Designing a minibinder against S-adenosylmethionine decarboxylase proenzyme

The target was the S-adenosylmethionine decarboxylase proenzyme of Neoroseomonas marina, or possibly one domain of it.

Target sequence: MPTSSECLVGQQIVLDLYGCDDTLIDDIDHVREAMLGAARAARATIVQEVFHRFAPWGVSGVVVIAESHLAIHTWPERGYAAVDVFTCGTELGLRAAVAHLQAAFRSSDPRLVRLRRGDSRVPLAFEQE

The site was mostly a face of β-sheet, comprising target residues V47 to H52, V59 to V62, V64, A71 and H73 to W75. It was bordered by F54, W57 and G58 in a loop and E77 in a helix. The binder was an 83-residue helical protein that met this surface with its first two helices.

Starting binder sequence: SSEYAGLTGDEAGRKAQRDLEARLNAKHAANPEMSRMERRADMFEALVQLLFERIDYDRLAARYGEDDPRTKAAFDRIAEAGQ

Predicted structure:
Amino acid sequence: MPTSSECLVGQQIVLDLYGCDDTLIDDIDHVREAMLGAARAARATIVQEVFHRFAPWGVSGVVVIAESHLAIHTWPERGYAAVDVFTCGTELGLRAAVAHLQAAFRSSDPRLVRLRRGDSRVPLAFEQE
Amino acid sequence: SSEYAGLTGDEAGRKAQRDLEARLNAKHAANPEMSRMERRADMFEALVQLLFERIDYDRLAARYGEDDPRTKAAFDRIAEAGQ
Repeated sequence: MPTSSECLVGQQIVLDLYGCDDTLIDDIDHVREAMLGAARAARATIVQEVFHRFAPWGVSGVVVIAESHLAIHTWPERGYAAVDVFTCGTELGLRAAVAHLQAAFRSSDPRLVRLRRGDSRVPLAFEQE
Repeated sequence: SSEYAGLTGDEAGRKAQRDLEARLNAKHAANPEMSRMERRADMFEALVQLLFERIDYDRLAARYGEDDPRTKAAFDRIAEAGQ
């Protein structure tokens, strides 16, 4: 029996968070908690996660959720976090996850692109200017 | 190896991550020509691979039990990733 997730493989949000608090995005425990919180805000089922802090700065991590994932890379020296969210979740849940991360990292300038994936009728394209 | 004997899957996964991190940090220190981005990619790729071995172990242990040969093979892959 197909579900709505099987009819549309998923969507991806590419989220750039500029103007982040550099201390918060260099703190591996804070970054982990923020990413897990975003997954919960999206009502995702968390399967497992891994996070690593690099010398001299920066955190990378991934949270695996049922049938998808969230990933992050931070550049505290730039006040910048790059986030990917690939999910079959609802638009409301995705917005909640984005809001959670913006708040957790205190970003003054969030930017996002939403991509639809797995539908051969929909071209994969960035916004054309 | 004997360093993993008697560990739970969760303990083995955490130890494997620490061992892998130490090994790759030493590799990167010995190869200063690697760029920062290359070092980050090298580490992250390895940690993600270990993450999926841990997920596989947990799934097999839950379904077949810790003593099942498939589960034991998955445990060995966690240990191998650390070594």

All structures and effects on binding described here came from computation, with nothing measured. Each variant was built on the best design so far, called the incumbent, and compared with it. Edits always refer to binder residues.

Variant 1. In R18E+M43F, the helix 1 edit replaced an arginine with no lasting target contact, and the helix 2 edit replaced a methionine resting on target H52 and F54. The pair was expected to hurt binding, and the starting design stayed. F43 kept both partners and E18 made no contact, but binder F44 lost touch with target G61. The rigid ring may have nudged its neighbour, although the charge reversal could also have contributed.

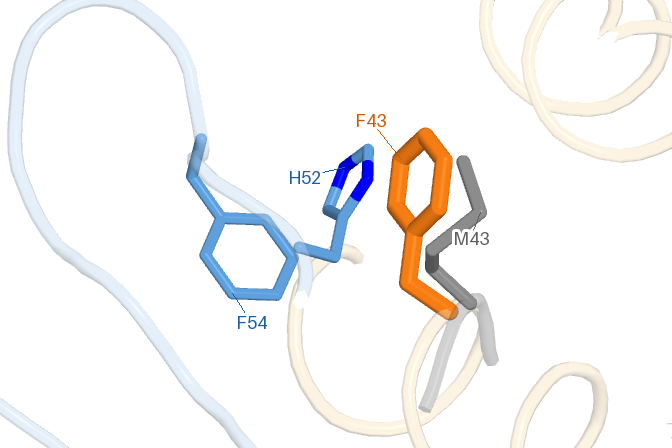
M43F beside target H52 and F54, with the old side chain gray, the new one orange and target residues blue. These views use one predicted model apiece and draw its polar contacts as dashes; the discussion ignores those that don't recur across predictions.

Variant 2. Q17N+E21K+M37R+L51A changed both contacting helices. Binder Q17 had hydrogen-bonded to the backbone of target F51, E21 to target H52, while M37 lay against target W75 and L51 against target Q48, E49 and V50. The set was expected to hurt greatly and was dropped. K21 took over the backbone bond, but N17 and A51 only grazed the strand and R37 left W75. Shorter side chains and lost hydrophobic cover probably shared the blame.

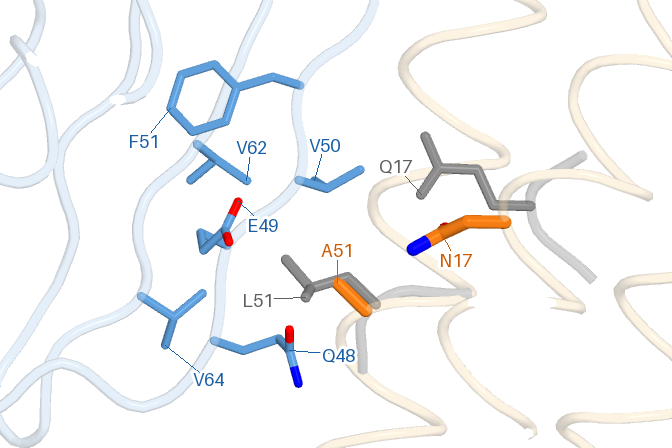
L51A and Q17N with target Q48 to F51, V62 and V64.

Variant 3. N25E altered a helix 1 residue that had no persistent contact with the target. This edit was expected to help, and the variant became the incumbent. E25 only brushed target H52, too little to explain the gain. Glutamate favors a helix more than asparagine does, so it may have steadied helix 1, and its charge may have suited the nearby histidine.

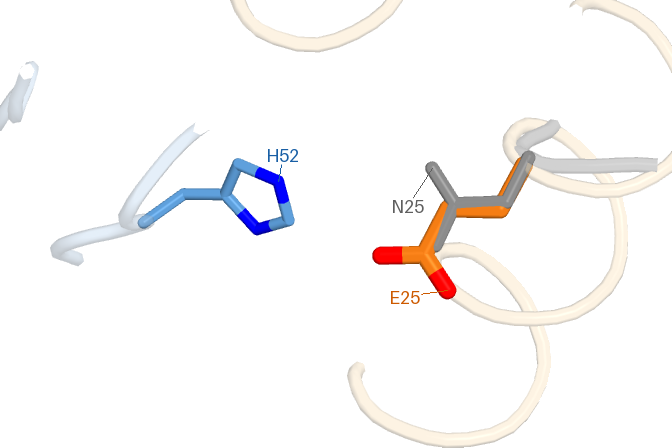
N25E near target H52.

Variant 4. Q17E+M43Y+L47T+L51F changed the binder glutamine bonded to the backbone of target F51, along with a row of helix 2 residues. M43 had covered target H52 and F54, L47 target V50 and H52, and L51 target Q48 to V50, V62 and V64. The prediction was that this would hurt badly, so the incumbent stood. No reliable bound arrangement emerged. Lost hydrogen-bond donation at position 17 and a reshaped hydrophobic face were plausible causes, but could not be separated.

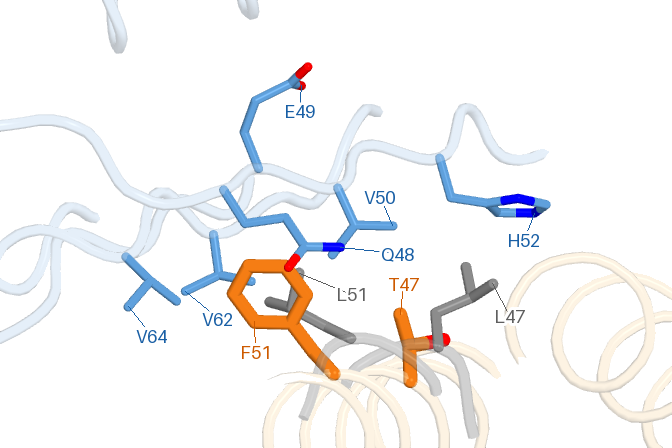
L51F and L47T with target Q48 to V50, H52, V62 and V64.

Variant 5. L47E put a carboxylate in the middle of helix 2, where leucine had nestled against target V50 and H52. It was expected to hurt severely and was not kept. The model could no longer place the binder with confidence. Since this edit came alone, the damage could be assigned to position 47. Burying a charge against valine probably cost water contacts that nothing on the sheet could replace.

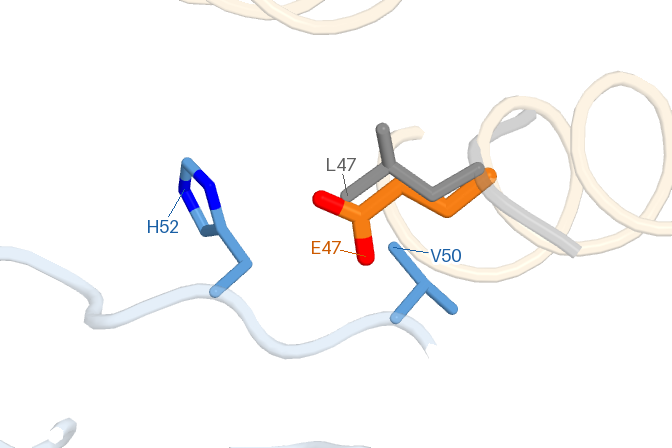
L47E, laid onto the earlier design's pose, with target V50 and H52.

Variant 6. G13Y+R54K replaced a helix 1 glycine that made no regular contact and a helix 2 arginine that skimmed target Q48. Together they were expected to help, and both were carried forward. Y13 lay against target Q48 and hydrogen-bonded to the backbone of target E49, while K54 remained peripheral. Binder R14 gained a hydrogen bond to Q48 and a salt bridge with E49, and binder F52 reached target V64. The contacts suggested that tyrosine extended the interface along the strand, though neither edit was tested alone.

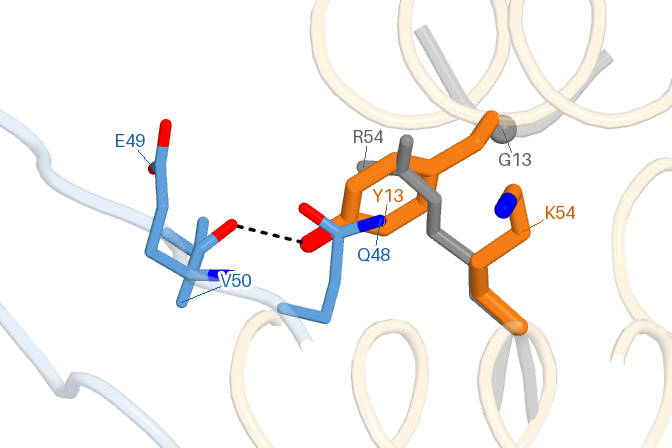
G13Y and R54K with target Q48, E49 and V50.

Variant 7. The edits were Q17E+M43F+L51I+A74I. Binder Q17 had touched target V50 and the backbone of F51, M43 target H52 and F54, and L51 target Q48 to V50, V62 and V64. A74, in helix 3, made no contact. The combination was expected to hurt heavily and was discarded. F43 spread over more of the target, but I51 lost V62 and V64, E17 lost the backbone bond, and binder Y13 and R14 lost their polar links. Glutamate cannot normally donate a hydrogen bond, so it may have loosened helix 1.

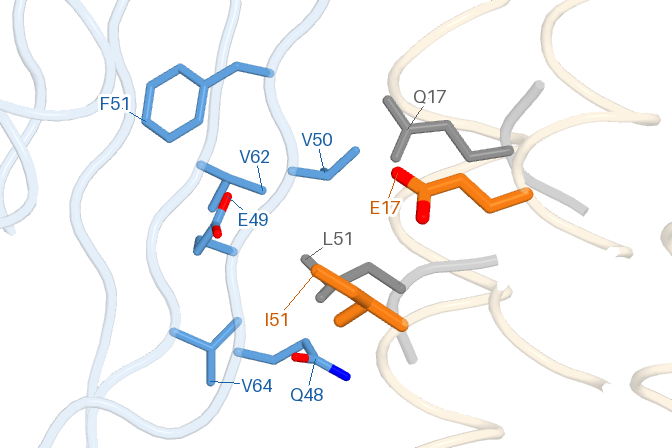
L51I and Q17E with target Q48 to F51, V62 and V64.

Variant 8. Y13G+R36F acted at opposite ends of the interface. Binder Y13 had engaged target Q48 and E49, while R36 bonded to the backbone of target W57 and formed a salt bridge with target E77. This was expected to hurt by a wide margin, leaving the incumbent in place. G13 made no contact, and binder R14 again let go of Q48 and E49. F36 settled against target F54, A55 and P56, but that nonpolar contact apparently could not offset the losses at both ends.

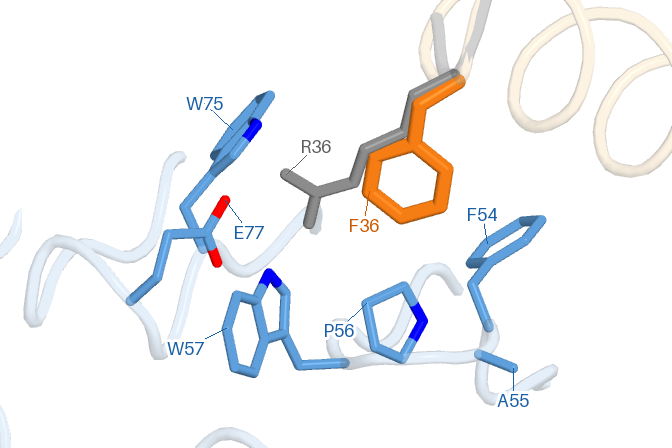
R36F with target F54 to W57, W75 and E77.

Variant 9. R14Y+V48A+L51H+F52L replaced the binder arginine paired with target Q48 and E49, plus hydrophobic residues of helix 2. V48 had grazed target V62, L51 had spanned target Q48 to V50, V62 and V64, and F52 had met V64. Binding was expected to suffer greatly, and the variant was rejected. Its docking was too uncertain to read contacts from. Losing the salt bridge while making the cover over the valines smaller and more polar may have been responsible.

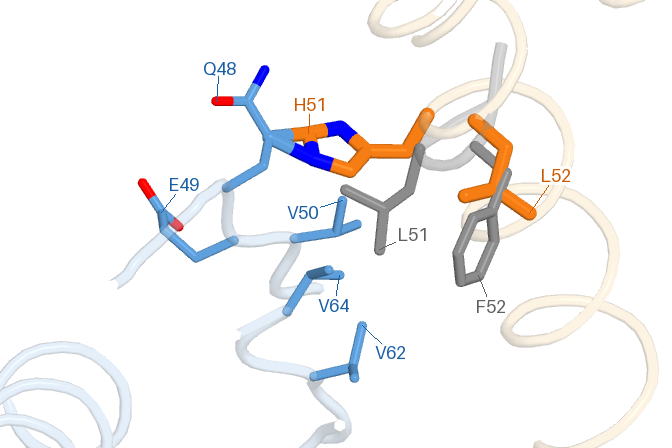
L51H and F52L with target Q48 to V50, V62 and V64.

Variant 10. In E21P+R36Q+F44Y+I55V, binder E21 had bonded to target H52, and R36 to target W57 and E77. F44 had sat over target S60, G61, V62 and H73, and I55 over target V47, Q48 and V64. These edits were expected to hurt substantially, and none was kept. P21 and Q36 lost the polar links, Y44 lost G61 and V55 lost Q48. Binder R14 and Q17 also lost their bonds to the strand, which would fit proline distorting helix 1.

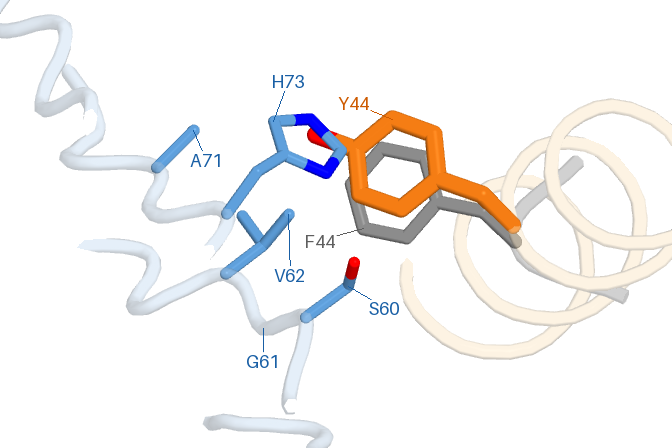
F44Y with target S60 to V62, A71 and H73.

Variant 11. R36A+R39I+R40S+F44R rewrote the start of helix 2. Binder R36 had held target W57 and E77, and R39 had brushed target F54. R40 had leaned on F54 while bonding to target S60 and the backbones of V59 and T74, and F44 had covered target S60 to V62 and H73. A large harm to binding was expected, so the incumbent remained. I39 met F54, and S40 and R44 both bonded to S60, but the links to W57, E77, V59 and T74 vanished. The new contacts probably could not replace the arginines' reach and the ring's nonpolar surface.

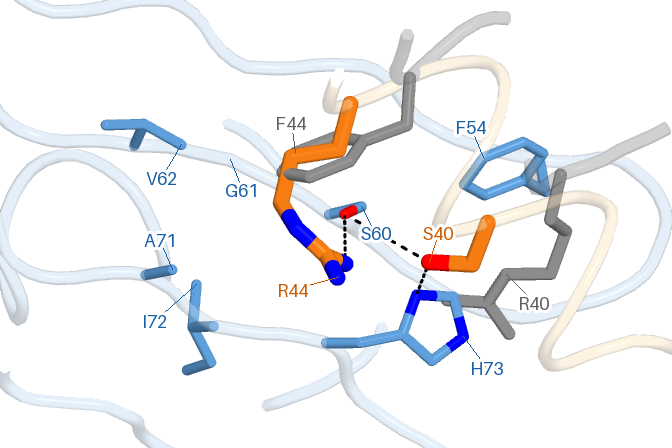
R40S and F44R with target F54, S60 to V62 and A71 to H73.

Variant 12. E21I+E25L+F44I+L51Q replaced the binder glutamates beside target H52, the phenylalanine over target S60 to V62 and H73, and the leucine over target Q48 to V50, V62 and V64. The changes were expected to hurt sharply and were set aside. The complex had no dependable predicted geometry. Removing polar partners from the histidine while putting an amide over the valines probably mismatched both regions, and the loss of the ring may have added to that.

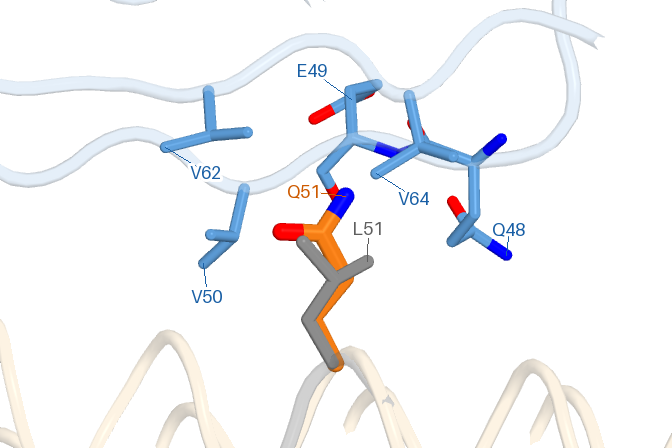
L51Q, laid onto the earlier design's pose, with target Q48 to V50, V62 and V64.

Variant 13. Y13F+I55M removed the hydroxyl from the binder tyrosine touching target Q48 and E49, and replaced the isoleucine touching target V47, Q48 and V64. The pair was expected to make little difference, and the incumbent was retained. F13 stayed against Q48 without the backbone bond, and binder R14 kept its links. M55 touched only V64, which binder F52 no longer reached. Unless the edits offset each other, the ring at position 13 seemed to matter more than its hydroxyl.

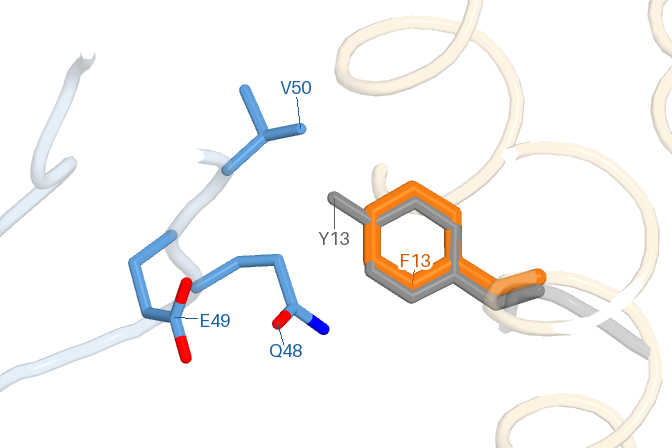
Y13F with target Q48, E49 and V50.

Variant 14. The edits in Q17F+R36Y+F44L+K54R fell on both helices. Binder Q17 had engaged target V50 and F51, R36 target W57 and E77, and F44 target S60 to V62 and H73, while K54 lightly touched target Q48. The variant was expected to hurt markedly and went no further. No trustworthy binding mode was found. Polar anchors and the central ring were removed together, so no single cause could be identified.

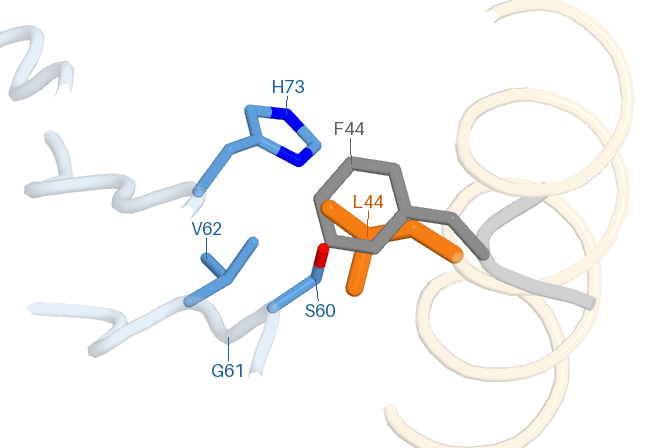
F44L with target S60 to V62 and H73.

Variant 15. F44L was next made alone, replacing the ring that covered target S60, G61, V62 and H73. It was expected to hurt, and phenylalanine stayed. L44 kept only S60, while binder L51 lost target V62 and binder F52 lost target V64. Target G61 has no side chain and presumably left a hollow that a broad ring filled better than leucine did.

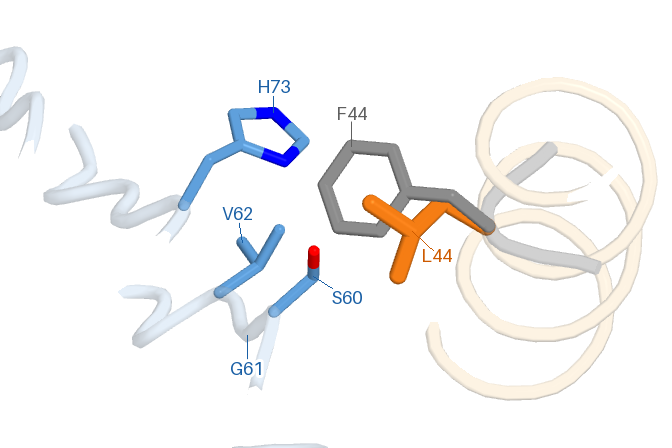
F44L as the sole edit, with target S60 to V62 and H73.

Variant 16. A5E+D42E+L51I+K72R changed non-contacting residues in the opening loop, helix 2 and helix 3, together with the leucine over target Q48 to V50, V62 and V64. The set was expected to help and became the incumbent. I51 kept Q48, E49 and V64 but lost V50 and V62. Binder R40 gained target W75, binder F52 lost V64, and the other edited residues stayed off the target. The contacts did not explain the gain. L51I had also appeared in the much poorer variant 7, so isoleucine could be called tolerated here but not beneficial in itself.

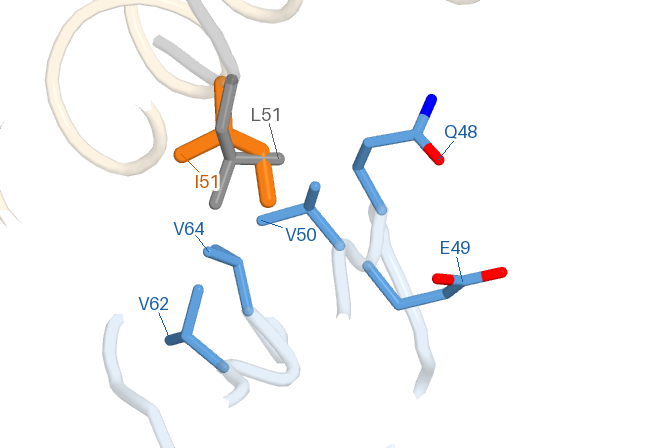
L51I with target Q48 to V50, V62 and V64.

The best design overall was variant 16, carrying A5E+G13Y+N25E+D42E+L51I+R54K+K72R relative to the start. It was predicted to bind far better than the starting design, with a confidently modelled interface.

Final binder sequence: SSEYEGLTGDEAYRKAQRDLEARLEAKHAANPEMSRMERRAEMFEALVQLIFEKIDYDRLAARYGEDDPRTRAAFDRIAEAGQ

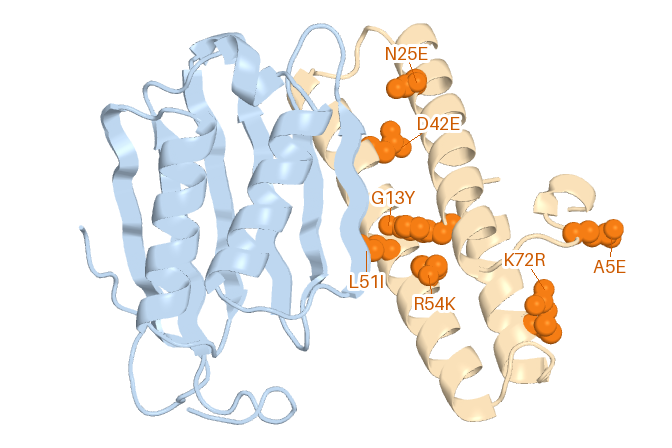
The final complex, with the target pale blue, the binder pale orange and side chains that differ from the start as orange spheres.

The predictions favored a hydrophobic stripe on binder helix 2 laid across the target's sheet. The clearest preferences were phenylalanine at binder position 44, over target S60 to V62 and H73, and leucine at 47, against target V50 and H52. Leucine or isoleucine at binder 51 and isoleucine or methionine at 55 continued the stripe toward target V64. Binder M37 and M43 covered target W75, H52 and F54.

Around that stripe, the predictions favored polar anchors, though the evidence came mostly from combined edits. On binder helix 1, these were R14 for target Q48 and E49, supported by an aromatic ring at 13, Q17 for the backbone of target F51, and E21 for target H52, with glutamate also preferred at 25. On helix 2, binder R36 reached target W57 and E77, and R40 reached target V59, S60 and T74. The predictions argued against a charge at binder 47 or shrinking 44 to leucine. Less directly, they disfavored small or polar residues at 51, proline within helix 1, and trading the polar anchors for nonpolar contact.